A tyrosine in a loop, just ahead of two closely spaced cysteines, is the most distinctive residue of this site on the target, a glutaredoxin domain-containing protein. The binder was a nanobody (VHH). All structures here were predicted, and each outcome was computed from the modelled interface rather than measured.

Target sequence: MIEVFTSKYCAPCKILKKFLSELNIKYIEVNIDSPDGMERFMKLKTNAIPVMRFRNGKLFIGCPRKKEELIKVLRENGEKVSL

Starting nanobody: EVQLVESGGGQVETGGSLRLSCQASGSTSLINNMAWFRQRPGKEREFVATIRLADGSTTYGSSVKGRFTISRDNAKSTVYLQMNSLKPEDTAVYYCYALASFRVSWGQGTQVTVSS

A model of the two together, with the target as the first chain:
Amino acid sequence: MIEVFTSKYCAPCKILKKFLSELNIKYIEVNIDSPDGMERFMKLKTNAIPVMRFRNGKLFIGCPRKKEELIKVLRENGEKVSL
Amino acid sequence: EVQLVESGGGQVETGGSLRLSCQASGSTSLINNMAWFRQRPGKEREFVATIRLADGSTTYGSSVKGRFTISRDNAKSTVYLQMNSLKPEDTAVYYCYALASFRVSWGQGTQVTVSS
């Protein structure tokens, strides 16, 4: 499953989760406000959120501006998107 | 961008107290929450406490709950960690953390050493 690194204080994180939900994409939310989530986030060596980690291990940092861009990003990183 | 500077570390006997400070500078109006993490010898960095700057709500790691208190002074852009009933296992480098909008910032850390 895609891992999505988020914080409850992060507005772009909410937008990304909304896009993923509307596209019926299954993902694991890794909340960096928790100790375990922060531990995992620190291993990514980035200071920005949200972050998607795809099944192939690649990262996408930030939130795409619209759903159509998210679809492109998912497909470019080996994830299936059923329209 | 946000810079963080920790202070107040040092050596203390078991059962003693210390108060850490973390002063933020730069784009401090963007900070949503601040926190303390620590790295004990031979361990990974672990969560200690967090405070939301807007409403002062707090969360603590289980190993420090009841002994440590995080607090804030928004006028000084500073958070504090009051550490009471210190134990040798509290020996660590303590790091300040801030989430400003979508960016995470870390301080360089301050050493706390608790002797028997």
């Amino acid at each position: 499953m895609i891992e999505v690194f988020t914080s409850k204080y992060c507005a772009p994180c909410k937008i990304l989760k909304k896009f993923l939900s509307e596209l019926n994409i299954k993902y694991i939310e890794v909340n960096i406000d928790s100790p375990d989530g922060m531990e995992r986030f620190m291993k990514l060596k980035t200071n920005a959120i949200p972050v998607m980690r795809f099944r192939n291990g690649k990262l996408f940092i930030g939130c795409p501006r619209k759903k159509e861009e998210l679809i492109k990003v998912l497909r470019e990183n080996g994830e299936k998107v059923s329209l | 961008e946000v810079q963080l500077v920790e202070s107040g570390g040092g050596q203390v006997e078991t059962g003693g107290s210390l108060r850490l400070s973390c002063q933020a500078s730069g784009s401090t109006s963007l900070i949503n929450n601040m926190a303390w993490f620590r790295q004990r010898p031979g361990k990974e960095r672990e969560f200690v406490a967090t405070i939301r700057l807007a409403d002062g709500s707090t969360t603590y790691g289980s190993s420090v709950k009841g002994r440590f208190t995080i607090s804030r002074d928004n006028a000084k852009s500073t958070v504090y960690l009051q550490m009471n009933s210190l134990k040798p296992e509290d020996t660590a480098v303590y790091y300040c953390y801030a989430l400003a909008s979508f960016r995470v910032s870390w301080g360089q850390g301050t050493q706390v050493t608790v002797s028997s």

Residues are numbered sequentially along each chain, not by an antibody scheme. Each variant was made from, and compared with, the parent, meaning the best design up to that point. The first parent was the starting nanobody, which could not be placed reliably on the target.

## Variant 1: S101G

S101G, in CDR3, left predicted affinity about the same. Glycine removed a hydroxyl group and allowed the backbone more freedom, but neither design had a dependable position on the target, so there were no contacts to compare. The starting design remained the parent.

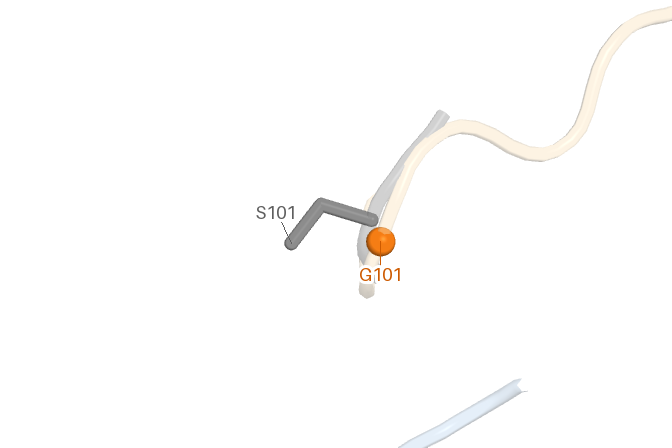
S101G is shown with the old side chain gray and the new one orange; target residues are blue in close-ups, but none is near enough to appear here. Here and below, any dashes link polar atoms that lie close in one sampled model; the text counts only contacts that most of the models share.

## Variant 2: L53I

The CDR2 mutation L53I was expected neither to help nor to hurt. It moved the branch point of a hydrophobic side chain without changing its size. The complex stayed unresolved, and the mutation was not kept.

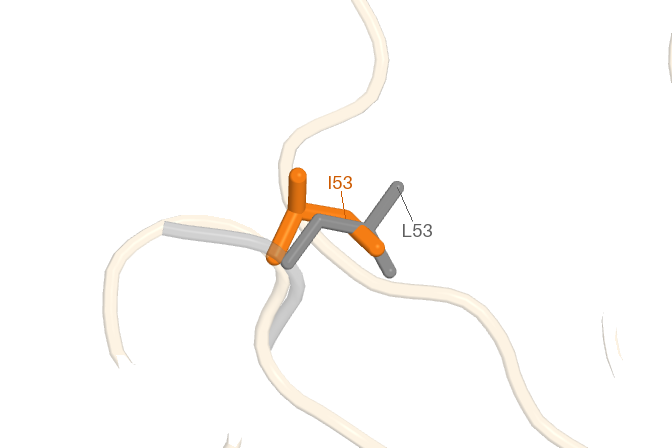
L53I is shown with no target residue close enough to be drawn.

## Variant 3: R52K, Y97I and S101G

With R52K in CDR2 and Y97I and S101G in CDR3, the nanobody was predicted to bind better. A credible complex appeared, in which binder Ile97 rested against the target's helical Met42 and Gly101 grazed target Tyr9, Cys10 and Ile49. Binder Lys52 lay near target Lys8, a pairing of like charges that would normally be unfavorable.

S101G had made no difference alone and the other two were not separated, so no single mutation could take the credit. All three went into the new parent.

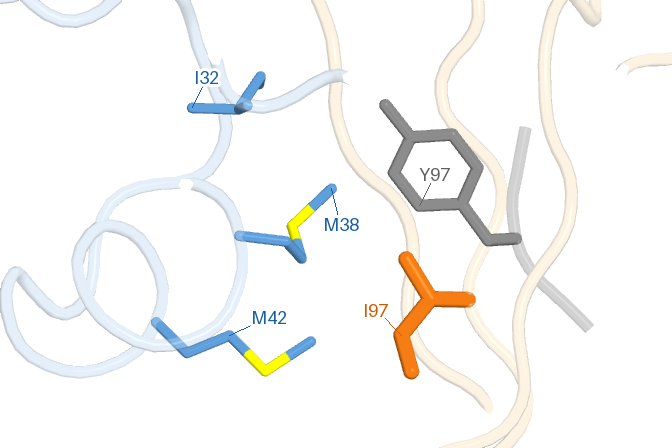
Y97I is shown with target Ile32, Met38 and Met42.

## Variant 4: N32D, K52M and G101F

Predicted affinity was far lower after N32D, K52M and G101F, one mutation in each CDR. In the parent, Asn32 lay against target Tyr9, which Gly101 also skimmed; the variant had no reliable placement. Methionine removed the positive charge near target Lys8, but a new carboxylate and a bulky ring around the tyrosine may have outweighed any relief. The set was discarded.

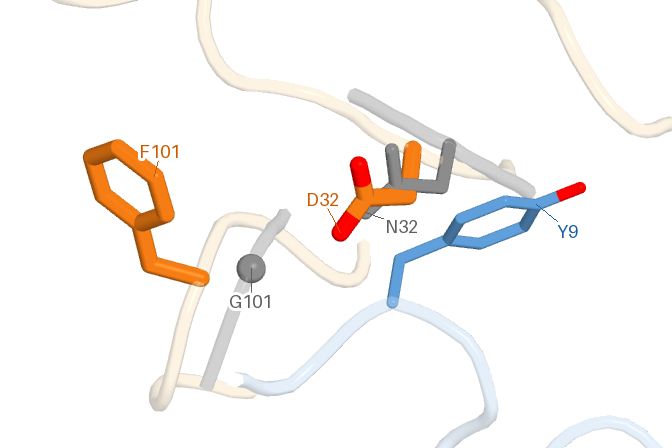
G101F and N32D are shown with target Tyr9.

## Variant 5: V104F

V104F, in CDR3, was expected to hurt binding. The parent's Val104 nestled against target Met38, Phe41 and Asn47, and its backbone hydrogen-bonded to that of Asn47. With phenylalanine, the model no longer settled on a complex. A residue held by its backbone has little room to retreat, so the ring was probably too large. Valine stayed.

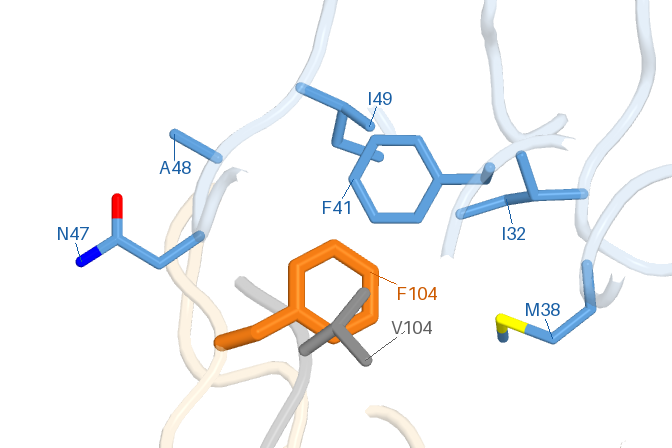
V104F is shown among target residues including Met38, Phe41 and Asn47.

## Variant 6: G101R

G101R made no appreciable difference to predicted affinity. Like glycine, the binder's arginine only brushed target Tyr9, Cys10 and Ile49, adding a faint touch on Ser7. This CDR3 position apparently had room for a long, flexible side chain but offered it little to grip. The parent kept glycine.

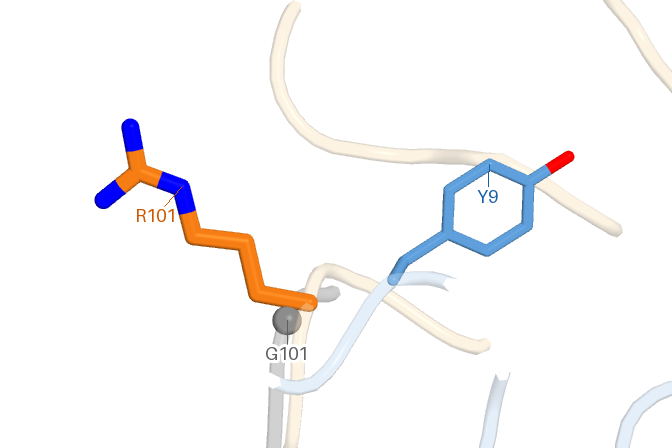
G101R is shown beside target Tyr9.

## Variant 7: R103E

Reversing a CDR3 charge with R103E lowered predicted affinity. Binder Arg103 had made only glancing contact with target Asn47 and Ala48, yet the glutamate variant could not be positioned with confidence. Those light contacts did not explain the loss. Arginine was retained.

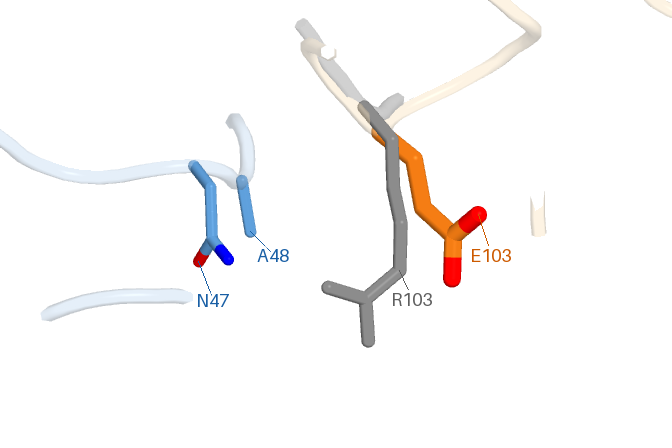
R103E is shown with target Asn47 and Ala48.

## Variant 8: N32I

The nanobody carrying N32I in CDR1 was predicted to bind worse. Its parent's Asn32 had leaned on target Tyr9, and with isoleucine there was no trustworthy complex. A flat, neutral amide can lie against an aromatic ring, and it may have fitted here better than a branched hydrocarbon. The mutation was dropped.

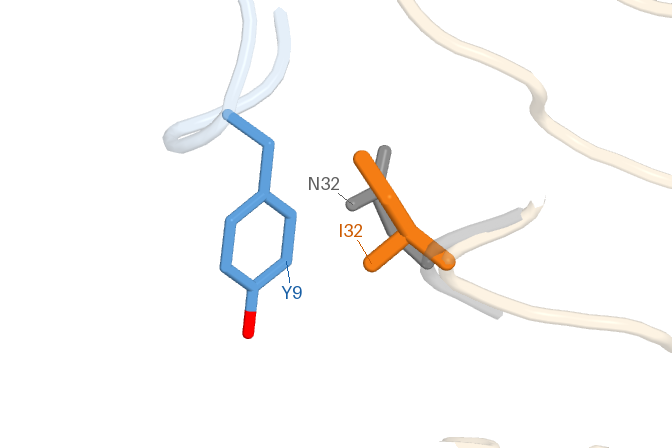
N32I is shown next to target Tyr9.

## Variant 9: N33S, L99K and V104F

Together, N33S in CDR1 and L99K and V104F in CDR3 were expected to hurt binding severely. In the parent, Asn33 hydrogen-bonded to target Asp33, Leu99 met target Ile32, and Val104 sat against target Met38, Phe41 and Asn47. The variant lacked any convincing placement and was set aside.

V104F had already been harmful alone. Shortening a hydrogen-bonding side chain or putting a charge on a hydrophobic contact could have added to the damage.

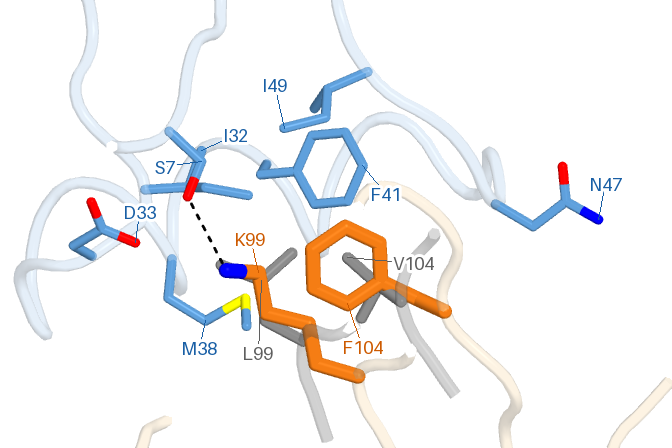
V104F and L99K are shown with target residues including Ile32, Met38, Phe41 and Asn47.

## Variant 10: L99F, G101E and R103S

The CDR3 combination L99F, G101E and R103S gave lower predicted affinity. The nanobody sat differently on the target, with its residue 99 leaving target Ile32 for Tyr9. Binder Glu101 just reached target Pro12, while Ser103 skimmed target Pro12, Ala48, Ile49, Pro50 and Gly62.

Because the whole arrangement had shifted, these contacts said little about any one side chain in the original site. The parent was unchanged.

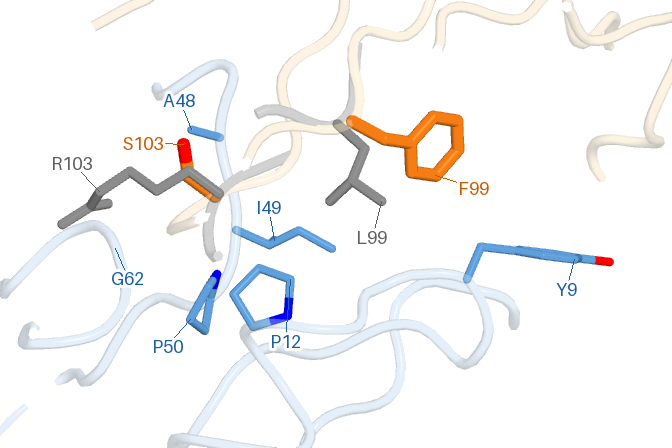
R103S and L99F are shown with the old binder laid onto the new pose, near target residues including Tyr9, Pro12, Ala48 and Ile49.

## Variant 11: R103S

On its own, R103S was predicted to make binding worse. Serine kept a slight contact with target Asn47 but no longer reached Ala48. Elsewhere, binder Phe102 gained packing against target Pro12, while the binder's framework Phe47 lost a backbone hydrogen bond to target Glu39.

Taken with R103E, this suggested that arginine's length or charge helped seat the nanobody despite its light contacts. Arg103 stayed.

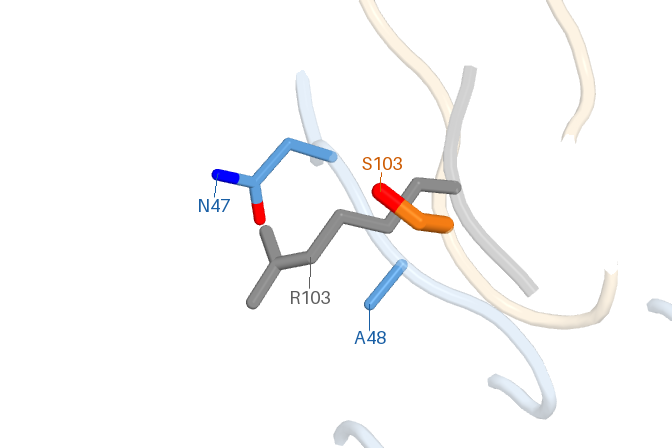
R103S is shown with target Asn47 and Ala48.

## Variant 12: N33I

Predicted affinity was higher with N33I in CDR1. The binder's asparagine had formed a hydrogen bond to target Asp33; isoleucine gave that up and packed against both Asp33 and Tyr9 of the target.

A hydrogen bond at a protein surface competes with water and may be worth little, so covering part of the tyrosine with a nonpolar side chain was plausibly the better bargain. This variant became the parent.

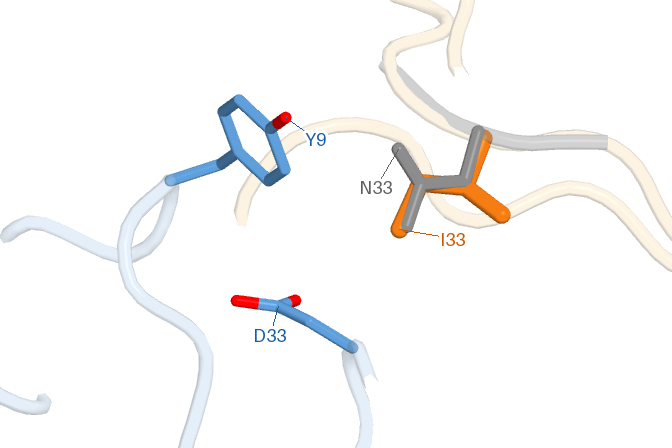
N33I is shown with target Tyr9 and Asp33.

## Variant 13: I33D, L99M and G101A

A variant combining I33D, L99M and G101A was predicted to bind far worse. In CDR1, packing against target Tyr9 and Asp33 gave way to an aspartate close to the target's own Asp33. In CDR3, Met99 touched target Met38 instead of Ile32, and binder Ile97 lost its contact with Met38. Binder Ala101 remained peripheral, much like glycine.

Repulsion between the carboxylates was a likely contributor, although it was not isolated from the CDR3 changes. None of the three was kept.

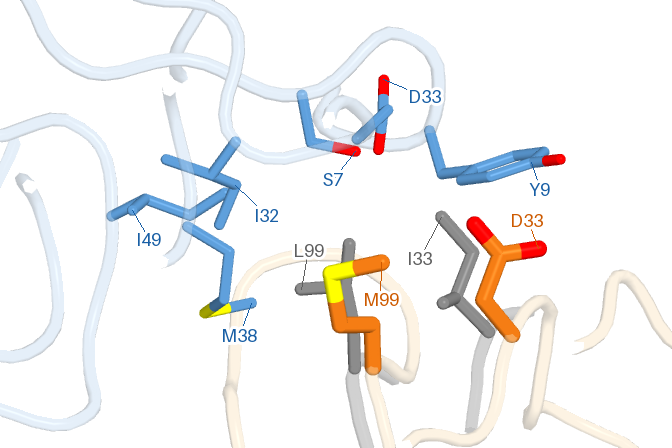
L99M and I33D are shown with target residues including Tyr9, Ile32, Asp33 and Met38.

## Variant 14: T59V, R103Y and V104L

T59V in CDR2, with R103Y and V104L in CDR3, lowered predicted affinity. Binder Val59 met target Pro35 as threonine had, and Tyr103 pressed more closely on target Asn47 and Ala48. Binder Leu104 preserved valine's contacts, including the backbone hydrogen bond, and also reached target Met38 and Met42. Meanwhile, binder Ile97 lost contact with Met38.

The added packing did not account for the result, though the larger residues may have displaced a neighbor. The parent stood.

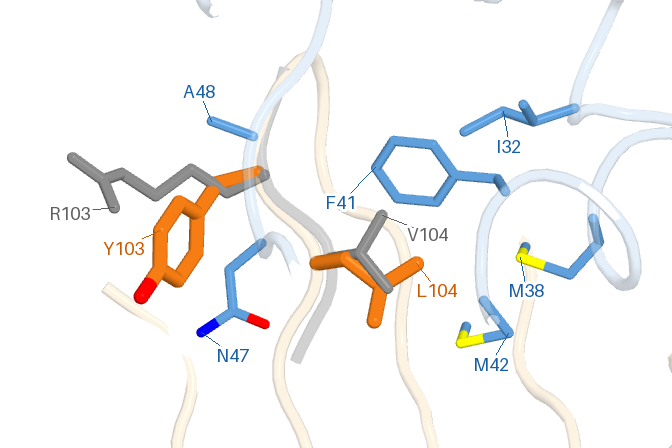
V104L and R103Y are shown with target residues including Met38, Phe41, Met42, Asn47 and Ala48.

## Variant 15: F102S

F102S, in CDR3, was expected to help binding. Phenylalanine and serine both lay against target Ile49 and made a backbone-to-backbone hydrogen bond with it, so the contacts offered no direct explanation. Such a bond needs no large side chain, and a small polar one may have let the loop settle more easily. Ser102 was carried forward.

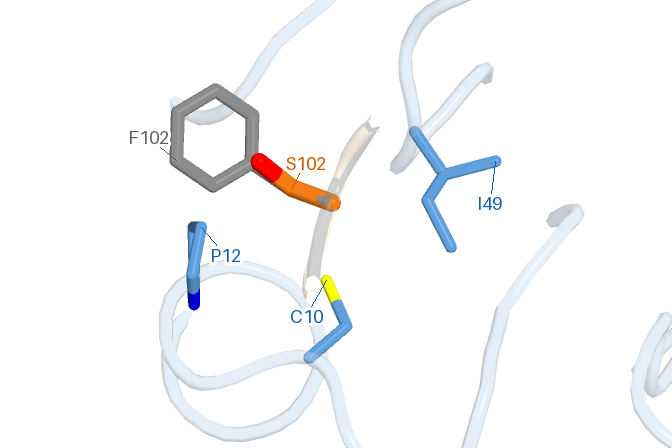
F102S is shown with target Cys10, Pro12 and Ile49.

## Variant 16: I97Y

Restoring the original CDR3 tyrosine with I97Y raised predicted affinity. Binder Ile97 had by now only a faint contact with target Met38, whereas Tyr97 packed against it. The binder's Phe47 and Thr50 also gained contact with Met38, and its Thr59 with target Pro35. In exchange, binder Phe37 lost contact with target Glu39, and Val104 with target Met38.

Aromatic rings pair well with methionine's polarizable sulfur, which may explain the gain. The reversion entered the parent, showing why a mutation accepted in a group deserves a separate test.

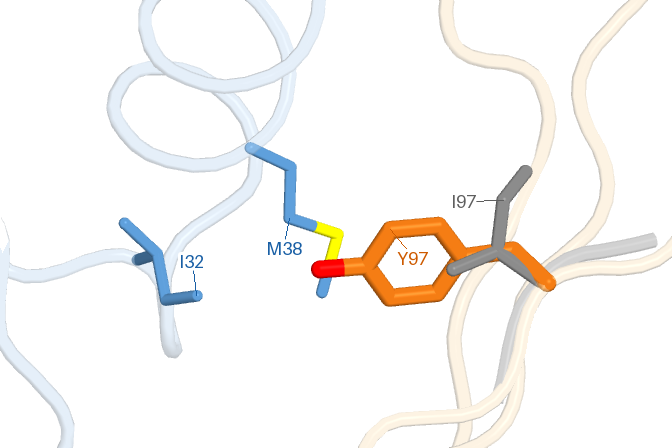
I97Y is shown with target Ile32 and Met38.

## Variant 17: L53I

In this newer parent, L53I left predicted affinity essentially unchanged. Neither leucine nor isoleucine at this CDR2 position touched the target consistently, so the swap presumably had little to act on. Leucine stayed.

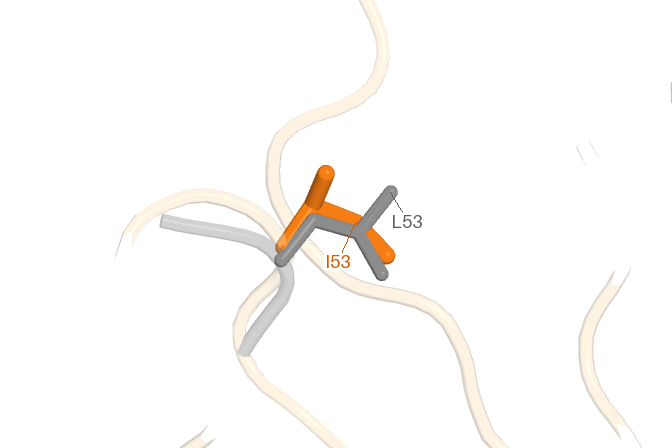
L53I is shown with no target residue within drawing distance.

## Variant 18: V104T

The V104T variant was predicted to bind about as well as its parent. Threonine kept the contact with target Phe41 and the backbone hydrogen bond to target Asn47, although packing against Asn47 was lost, as was that of binder Leu99 on target Ile32.

Threonine is polar but shaped much like valine. Set beside V104F, this suggested that compact size mattered more here than a purely hydrophobic surface. The parent kept valine.

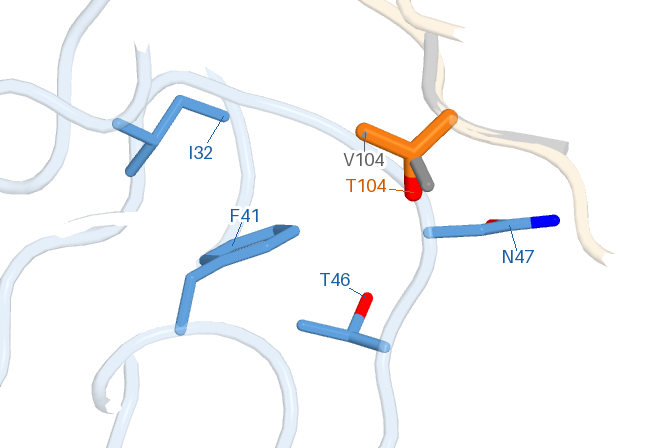
V104T is shown with target Ile32, Phe41, Thr46 and Asn47.

## Variant 19: N32D, T50R and L99Y

N32D, T50R and L99Y, spread over the three CDRs, sent predicted affinity far lower. The parent's Asn32, Thr50 and Leu99 had rested on target Tyr9, Met38 and Ile32, respectively, and no reliable complex emerged without them. Charges at two packing positions and a larger ring at the third were all plausible causes, but could not be told apart. The variant was rejected.

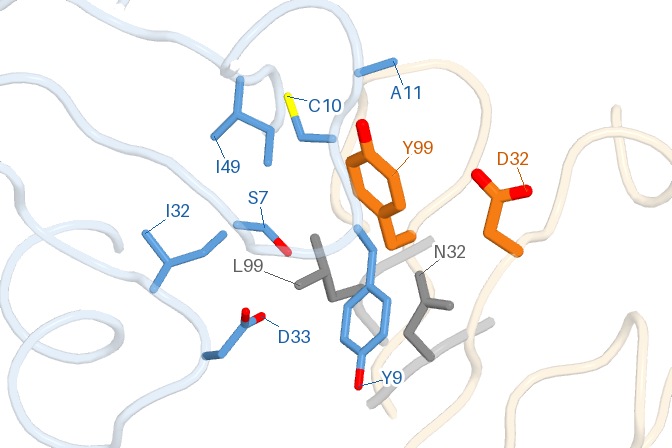
L99Y and N32D are shown with target residues including Tyr9, Ile32 and Asp33.

## The final design and what the target wants

The best design was variant 16, which was predicted to bind far better than the start and had a confidently modelled interface. It carried N33I, R52K, S101G and F102S, with position 97 back at tyrosine.

Final nanobody: EVQLVESGGGQVETGGSLRLSCQASGSTSLINIMAWFRQRPGKEREFVATIKLADGSTTYGSSVKGRFTISRDNAKSTVYLQMNSLKPEDTAVYYCYALAGSRVSWGQGTQVTVSS

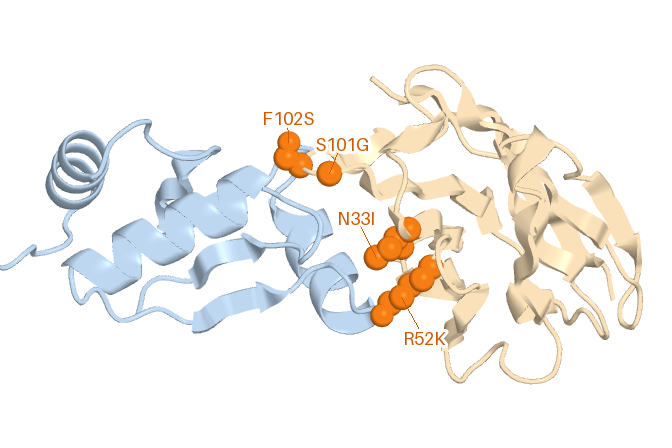
The final complex is shown with the target pale blue, the binder pale orange and the side chains that differ from the start as orange spheres.

On the target's helical face, the predictions favored aromatic packing around Met38 and Met42. The binder supplied it with Tyr97 and the framework residues Phe37, Phe47 and Trp106, supported by Arg45 and Thr50, while its Thr59 met target Pro35. Of these positions, only 97 was tested alone, and there tyrosine outperformed isoleucine.

Along the target loop from Asn47 to Ile49, the models favored backbone hydrogen bonds from compact CDR3 residues: serine at binder position 102 and valine or threonine at 104, with arginine between them. Around target Tyr9, Ile32 and Asp33, they favored neutral packing from binder Asn32, Ile33 and Leu99, although Leu99 was only ever changed alongside other residues. Binder positions 53 and 101 tolerated the single mutations tried.

The predictions argued against phenylalanine at binder position 104, isoleucine at 32 and replacing Arg103. Less directly, since the evidence came from combined mutations, they also disfavored an acidic side chain beside target Asp33 or Tyr9 and a positive charge against target Ile32 or Met38.